Q: The target is a lipocalin-like protein from Larkinella arboricola, with the sequence: MRDIDFINRQYEVSYNIDSTKGMDSARIAGLLNAKTVLNFLEGGQGTVHTQWGMVSKDSSFNWKLQEDQLVINDQSYTVEKLFKGYKLKSDAEMLIFRQQP

The starting nanobody, numbered sequentially rather than by an antibody scheme, is: QVQLVESGGGLAQAGGSLRLSCAASGRTSSIEAMAWFRQPPGKEREFVAAGRWSDGSTYYADSVKGRFTISRDNAKNTVYLQMNSLKPEDTAVYYCAALARSPRSPILYEEYWGQGTQVTVSS

Co-folded model of the target and the binder:
Amino acid sequence: MRDIDFINRQYEVSYNIDSTKGMDSARIAGLLNAKTVLNFLEGGQGTVHTQWGMVSKDSSFNWKLQEDQLVINDQSYTVEKLFKGYKLKSDAEMLIFRQQP
Amino acid sequence: QVQLVESGGGLAQAGGSLRLSCAASGRTSSIEAMAWFRQPPGKEREFVAAGRWSDGSTYYADSVKGRFTISRDNAKNTVYLQMNSLKPEDTAVYYCAALARSPRSPILYEEYWGQGTQVTVSS
């Protein structure tokens, strides 16, 4: 897994359903309403776009590949390749990255 | 965590006015936006109005534009919905919602919802 596998690619990010076990239903419903898209850029940079109905928020993140892990803003994830994306796992959460067209 | 409590609902006549309040508590500094939704009897929950914290932008559903105004009281961490020229079609449970940064994710946001307040508009 190399930087070129991410650079200039966009991913929609969501919580993996299995990682929502134990959360209350109102909170899970809230997590499912916002849509977040990451855009990986060169130089370990990236942008985040979150859409919540008619409201949007843009922010940025830093990233790097370290051994077999993807590090985002100092949070390390193990990465599993999927057909059109990745599954990421940390101590705190499990995410699905779905590659955008 | 963020907790939201709505108040100000009740019975109104068509053409009348009501003002809803939504008081936020907890990690209110993490709030990026607040919104009002409503659920009319027998219908799906629908968007009403929203405000973005960073720049004060406001958004309205077409059905309420010109009649409803969303506003904020910075000193009280409270969002208001001023509802004027009420119609029977405005009858619904009104929910306050907030979008806040997640304390566990560097990239995701979390939504928080209040319990709802009933608004009934008689003809």

A: All structures and binding effects here come from computation, not measurement.

Q: What does leucine in place of the binder's Glu111, in CDR3, do?

A: The glutamate lies against the target's Gly30, Asn33 and Trp52, hydrogen-bonding to Asn33, Trp52 and the Ala34 backbone. This mutant is a poorer predicted binder. Leucine touches only Trp52, and probably fits too poorly to compensate for the lost hydrogen bonds.

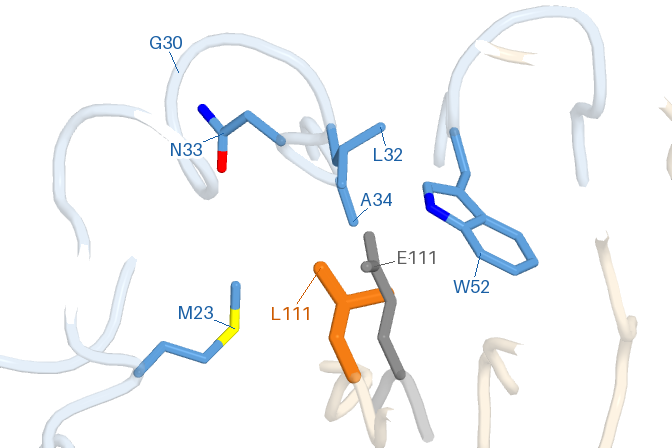
Leucine (orange) in place of Glu111 (gray), near target Gly30, Asn33, Ala34 and Trp52 (blue). Dashes in these pictures mark polar contacts in a single prediction; the text counts only contacts that most of the models share.

Q: And valine in place of that same Glu111?

A: The modelled interaction gets stronger, and this becomes the parent sequence. Valine cannot make those hydrogen bonds either, but it reaches both Asn33 and Trp52 on the target, so its compact shape may fit better than leucine's. Elsewhere, binder Arg104 moves away from the target's like-charged Arg27, though binder Glu110 loses its salt bridge there.

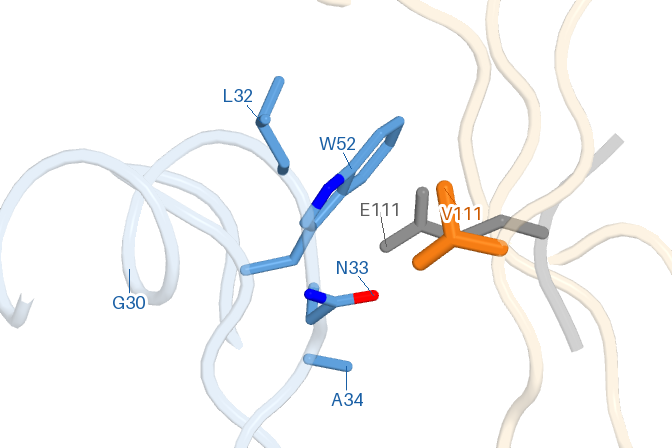
Valine in place of Glu111, near target Asn33 and Trp52.

Q: What about methionine in place of Pro106, threonine in place of Leu108 and tyrosine in place of Glu110?

A: In CDR3, Pro106 touches target Ile72, Leu108 covers target Val13, Ser14, Tyr15 and Thr36, and Glu110 hydrogen-bonds to Tyr15. Predicted binding is reduced. The new tyrosine meets Tyr15 and hydrogen-bonds to target Glu93, but methionine and threonine only graze the surface. Lost nonpolar packing is a plausible cause, though no single substitution can be blamed.

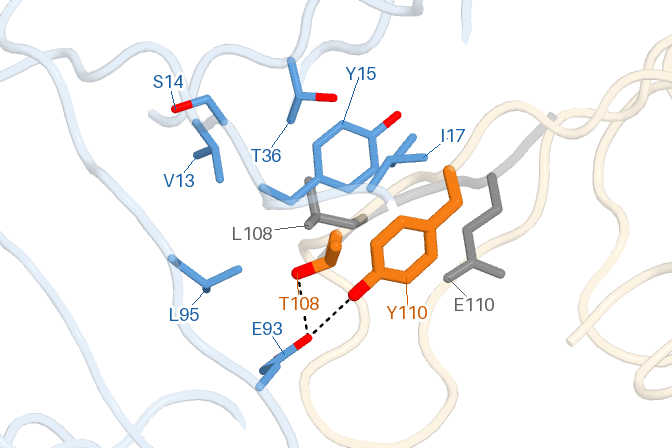
Threonine in place of Leu108 and tyrosine in place of Glu110, near target Val13, Tyr15, Thr36 and Glu93.

Q: Suppose the binder has arginine in place of Leu99 and glutamate in place of Val111?

A: Both CDR3 residues rest on the target's Trp52, and Val111 also meets its Asn33. The modelled interface deteriorates sharply, leaving no reliable binding arrangement. Since the starting nanobody accommodates Glu111, the arginine is the likelier cause.

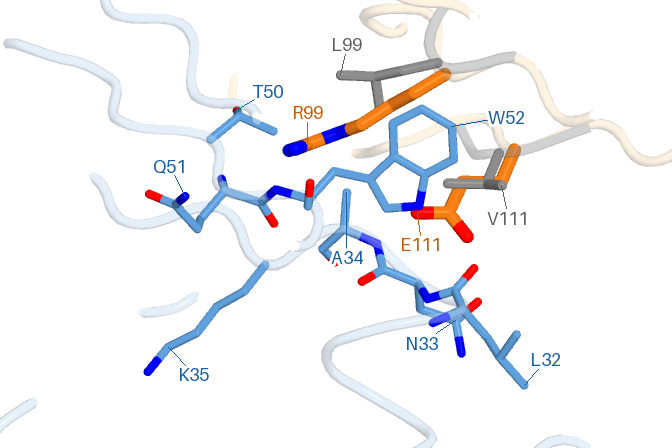
Arginine in place of Leu99 and glutamate in place of Val111, overlaid on the parent's pose near target Asn33 and Trp52.

Q: How does threonine in place of the binder's Arg52 fare?

A: This CDR2 arginine leans on target Val55 and hydrogen-bonds to the backbone of target Ser56. Predicted binding is essentially unchanged, and the parent sequence stays. Threonine merely brushes Val55, which suggests the arginine's contacts add little.

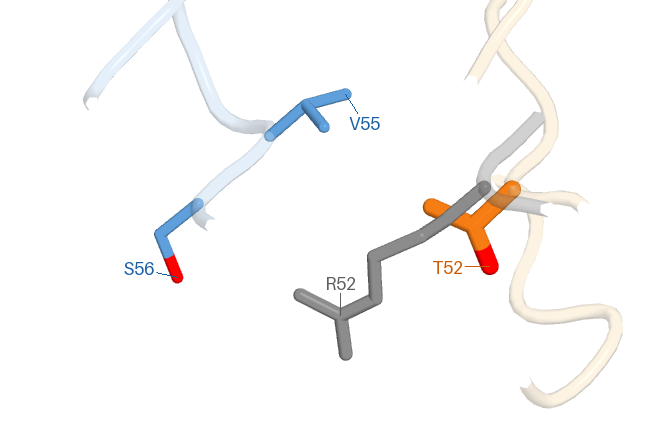
Threonine in place of Arg52, near target Val55 and Ser56.

Q: What happens with aspartate in place of Ser54 and arginine in place of Leu99?

A: Ser54, in CDR2, has no consistent contact with the target, while Leu99 sits against its Trp52. The pair is predicted to destabilize the complex severely, and no dependable pose emerges. A charge in that nonpolar contact may be responsible, but the aspartate could contribute.

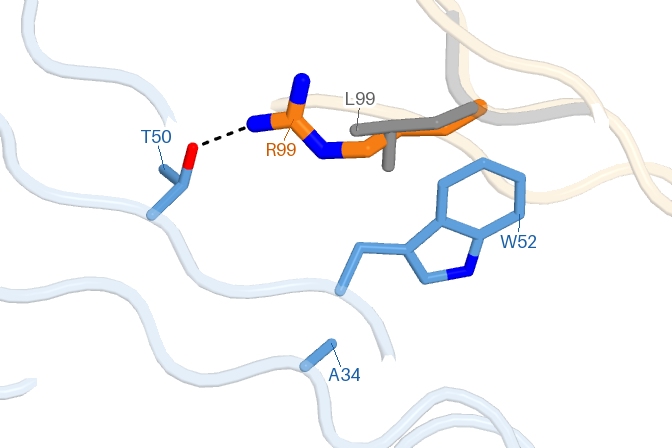
Arginine in place of Leu99, near target Ala34, Thr50 and Trp52.

Q: Take threonine in place of Arg52, tyrosine in place of Arg104 and glutamate in place of Val111. What follows?

A: In the parent, Arg52 contacts target Val55 and Ser56, Arg104 in CDR3 touches target Glu93, and Val111 meets target Asn33 and Trp52. This mutant is a better predicted binder and becomes the parent sequence. Tyr104 lies against the target's Arg27 and Ala92, with a backbone hydrogen bond to its Gln75. Glu111 again hydrogen-bonds to Trp52, and binder Glu110 regains its salt bridge to Arg27. An uncharged side chain beside Arg27 may help, but the credit belongs to the combination.

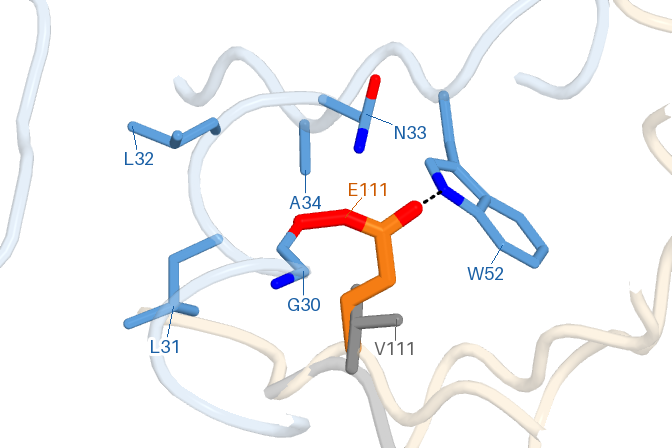
Glutamate in place of Val111, near target Gly30, Asn33 and Trp52.

Q: What of tyrosine in place of Ser105, alanine in place of Leu108 and tryptophan in place of Tyr109?

A: Along CDR3, Ser105 hydrogen-bonds to target Glu93, Leu108 covers the patch around target Val13 and Tyr15, and Tyr109 lies on target Thr50 and Lys57. The modelled interaction gets much weaker, with no trustworthy placement of the nanobody. Alanine probably leaves a gap while the larger rings crowd the loop, although these effects cannot be separated.

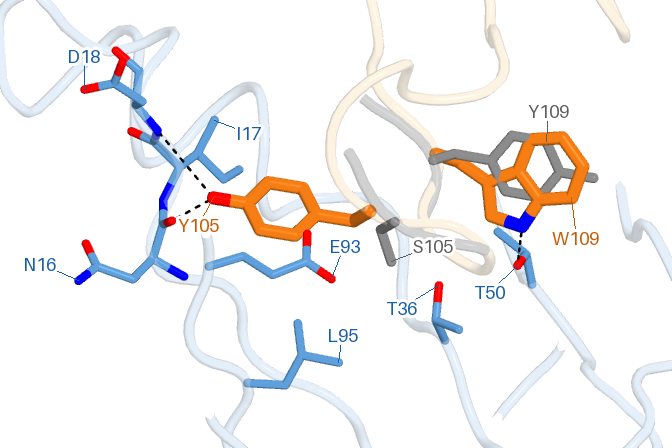
Tyrosine in place of Ser105 and tryptophan in place of Tyr109, near target Thr36, Thr50 and Glu93.

Q: And arginine in place of Trp53, arginine in place of Tyr104 and aspartate in place of Glu111?

A: Trp53, in CDR2, has no steady partner. Tyr104 contacts the target's Arg27, Ala92 and Gln75, and Glu111 its Gly30, Asn33 and Trp52. The modelled interface deteriorates. Arg53 finds no partner either, and Arg104 shifts to target Tyr15. Asp111 keeps the Trp52 hydrogen bond and adds one to the target's Leu31 backbone, but loses Asn33. These rearrangements single out no cause.

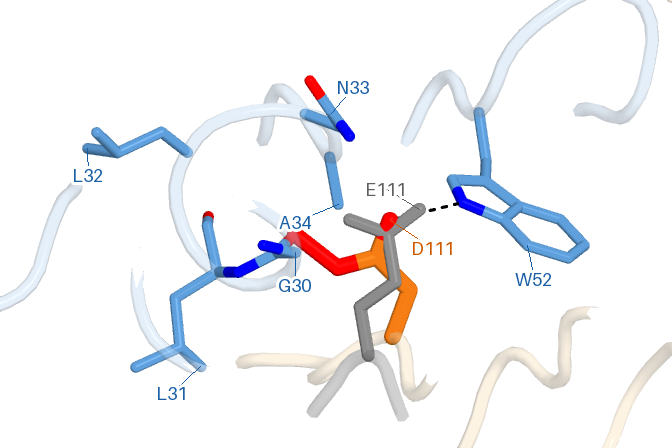
Aspartate in place of Glu111, near target Gly30, Leu31 and Trp52.

Q: What comes of arginine in place of both Leu99 and Tyr104?

A: Leu99 contacts target Trp52, and Tyr104 sits against target Arg27 and Ala92. Predicted binding is greatly reduced, and the pose becomes uncertain. Earlier parents tolerate Arg104, so suspicion falls mainly on Arg99.

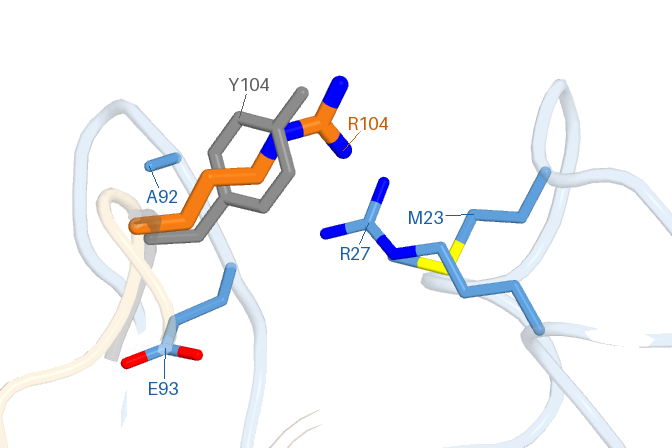
Arginine in place of Tyr104, near target Arg27, Ala92 and Glu93.

Q: How about lysine in place of Ala98 with arginine in place of Tyr104?

A: Ala98, in CDR3, only skims target Trp52, while Tyr104 has its contacts with target Arg27, Ala92 and Gln75. The substitutions are predicted to stabilize the complex, making this the parent sequence. Lys98 also just skims Trp52. Arg104 keeps the Ala92 contact and the backbone bond to Gln75, despite sitting near the positive Arg27, and framework Phe47 gains contact with target Gly53. The contacts do not readily explain the gain.

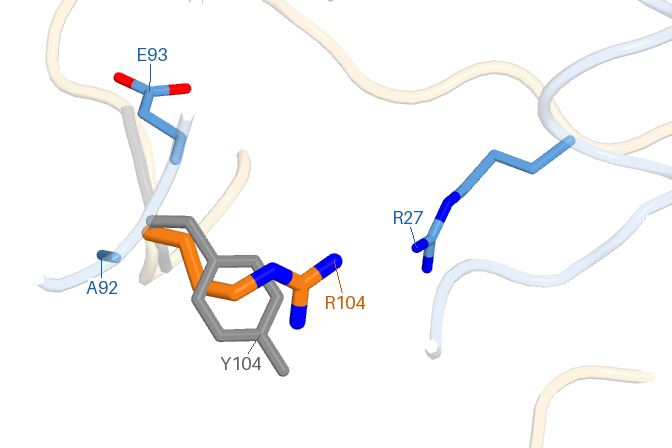
Arginine in place of Tyr104, near target Arg27, Ala92 and Glu93.

Q: What does arginine in place of Leu99 do by itself?

A: The leucine still rests on the target's Trp52. The mutant is a far poorer predicted binder, without a convincing docked position. This substitution is therefore damaging on its own, presumably because a long, charged side chain cannot reproduce leucine's snug fit against the indole ring.

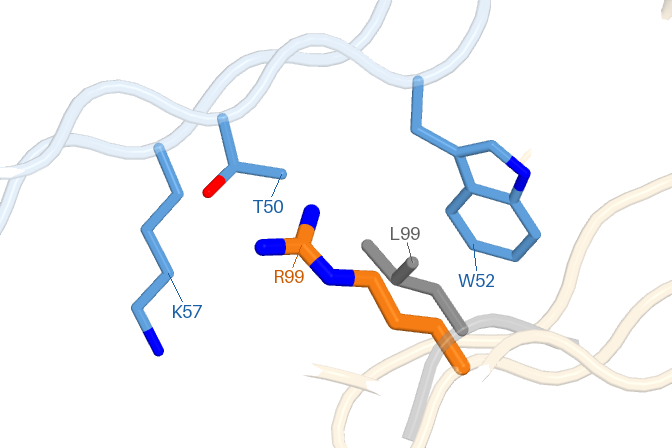
Arginine in place of Leu99, near target Thr50, Trp52 and Lys57.

Q: And with aspartate in place of Ser54, serine in place of Ala97 and arginine in place of Leu99?

A: Ser54 now grazes target Lys57, while Ala97 and Leu99 in CDR3 both touch target Trp52. The modelled interaction gets far weaker, and no reliable pose appears. Arg99 could account for that alone, so little can be said about the others.

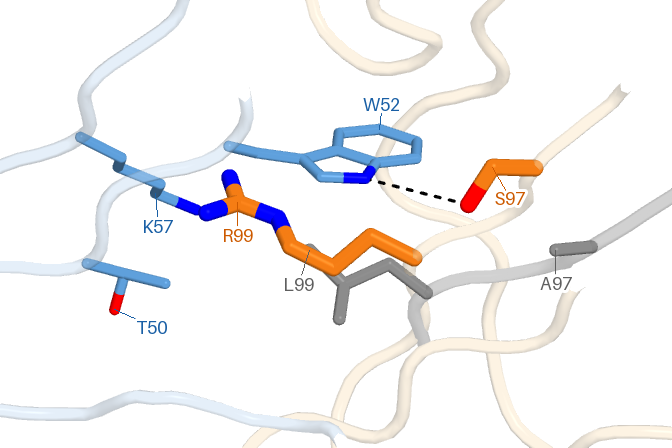
Serine in place of Ala97 and arginine in place of Leu99, near target Thr50, Trp52 and Lys57.

Q: What about serine in place of Ala35, aspartate in place of Ser54 and arginine in place of Leu99?

A: Ala35, in CDR1, joins Leu99 against target Trp52, and Ser54 lies just within reach of target Lys57. Predicted binding is sharply reduced. Arg99 still touches Trp52, but Ser35 and Asp54 make no steady contact, and framework Phe37 loses its hold on the ring. The nonpolar pocket around that tryptophan appears to loosen.

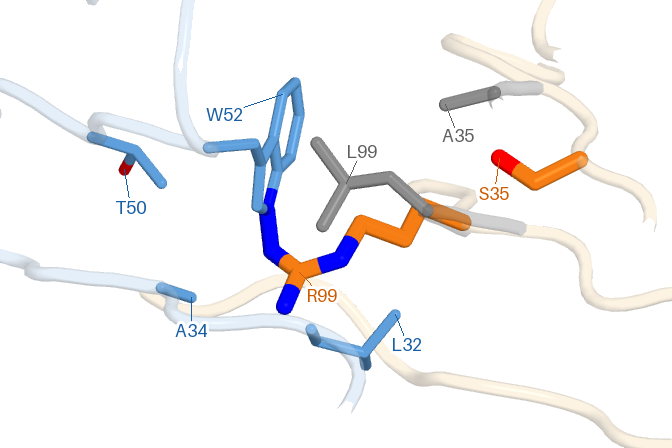
Serine in place of Ala35 and arginine in place of Leu99, near target Ala34, Thr50 and Trp52.

Q: And serine in place of Ala35 alone?

A: The alanine's methyl group sits against target Trp52. The modelled interface deteriorates markedly. Serine keeps that contact, and binder Arg104 loses its backbone bond to target Gln75. Those changes seem small for such a drop, but burying a hydroxyl without a hydrogen-bond partner may be costly.

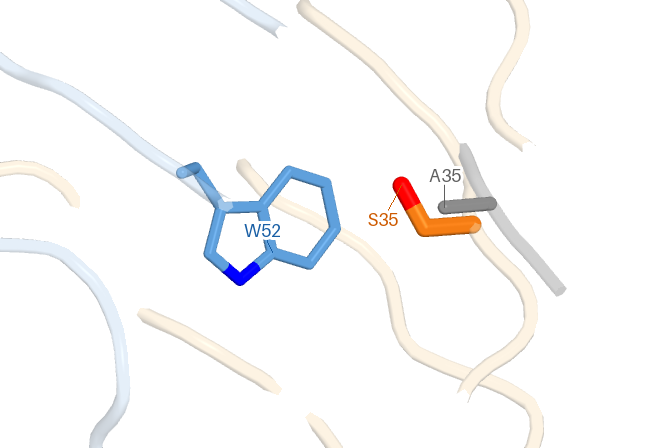
Serine in place of Ala35, beside target Trp52.

Q: On this parent, what do aspartate in place of Ser54 and arginine in place of Leu99 give?

A: Ser54 lightly touches the target's Lys57, and Leu99 lies on its Trp52. The result is a much poorer predicted binder. Asp54 forms a salt bridge with Lys57, but binder Glu32 loses its own. Arg99 touches Trp52 and hydrogen-bonds to target Thr50. These new polar contacts apparently cannot make up for removing the leucine.

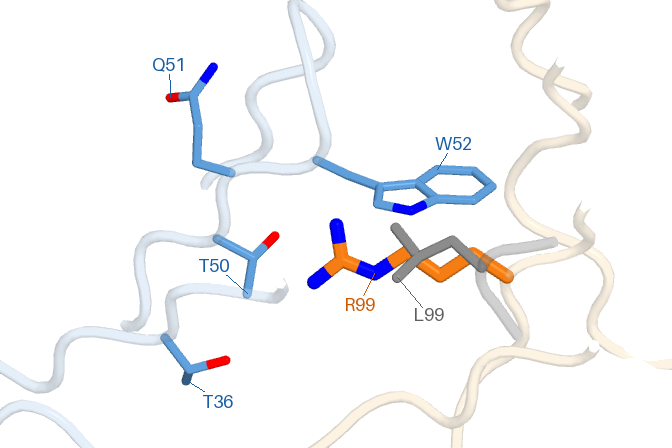
Arginine in place of Leu99, near target Thr50 and Trp52.

Q: What is the effect of tyrosine in place of Glu111?

A: Here the glutamate contacts the target's Gly30, Ala34 and Trp52, hydrogen-bonding to the tryptophan. Tyrosine is predicted to destabilize the complex strongly, leaving no credible pose. Its ring is probably too bulky for a site that accepts valine and glutamate but disfavors leucine.

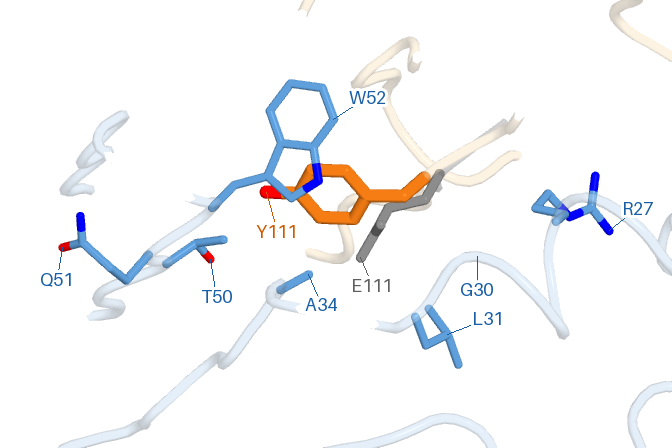
Tyrosine in place of Glu111, overlaid on the parent's pose near target Gly30, Ala34 and Trp52.

Q: Which design comes out best overall?

A: It carries threonine in place of Arg52 and lysine in place of Ala98, with Arg104 and Glu111 back as they began: QVQLVESGGGLAQAGGSLRLSCAASGRTSSIEAMAWFRQPPGKEREFVAAGTWSDGSTYYADSVKGRFTISRDNAKNTVYLQMNSLKPEDTAVYYCAKLARSPRSPILYEEYWGQGTQVTVSS

It is a far better predicted binder than the starting nanobody, though its modelled interface is only moderately certain. Neither new side chain makes much contact with the target, so the benefit may be indirect, perhaps through how the loops sit.

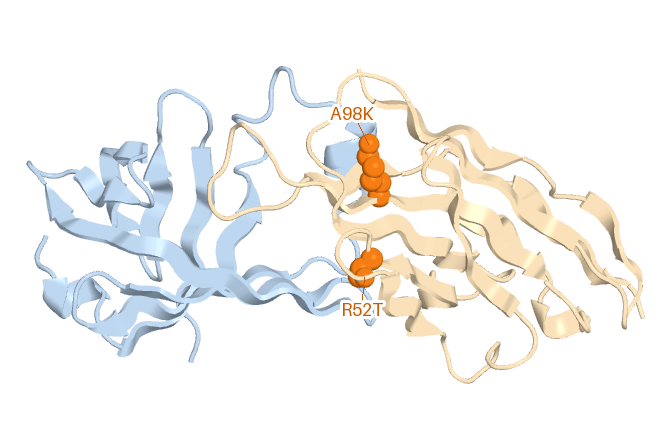
The whole final complex, with the target pale blue, the binder pale orange and side chains that differ from the start as orange spheres.

Q: What does this target want from a binder?

A: The predictions favor a close, nonpolar pocket around target Trp52, formed by binder Ala33, Ala35, Phe37, Ala97 and Leu99. The clearest preferences are alanine over serine at 35 and leucine over arginine at 99. At the pocket's edge, binder position 111 suits a hydrogen-bonding glutamate or, in the starting background, a compact valine.

They also favor keeping the CDR3 stretch of Ile107, Leu108 and Tyr109, which covers the target's strands around Leu38, Tyr15 and Thr50, although the evidence comes only from combined substitutions. Binder Glu32 and Glu110 supply negative charges for target Lys57 and Arg27. Binder position 52 needs no long side chain, and 104 accepts arginine or tyrosine, depending on the rest of the sequence.

The predictions argue against arginine at 99, serine at 35, leucine or tyrosine at 111, and trading the nonpolar fit around target Trp52 for extra polar contacts.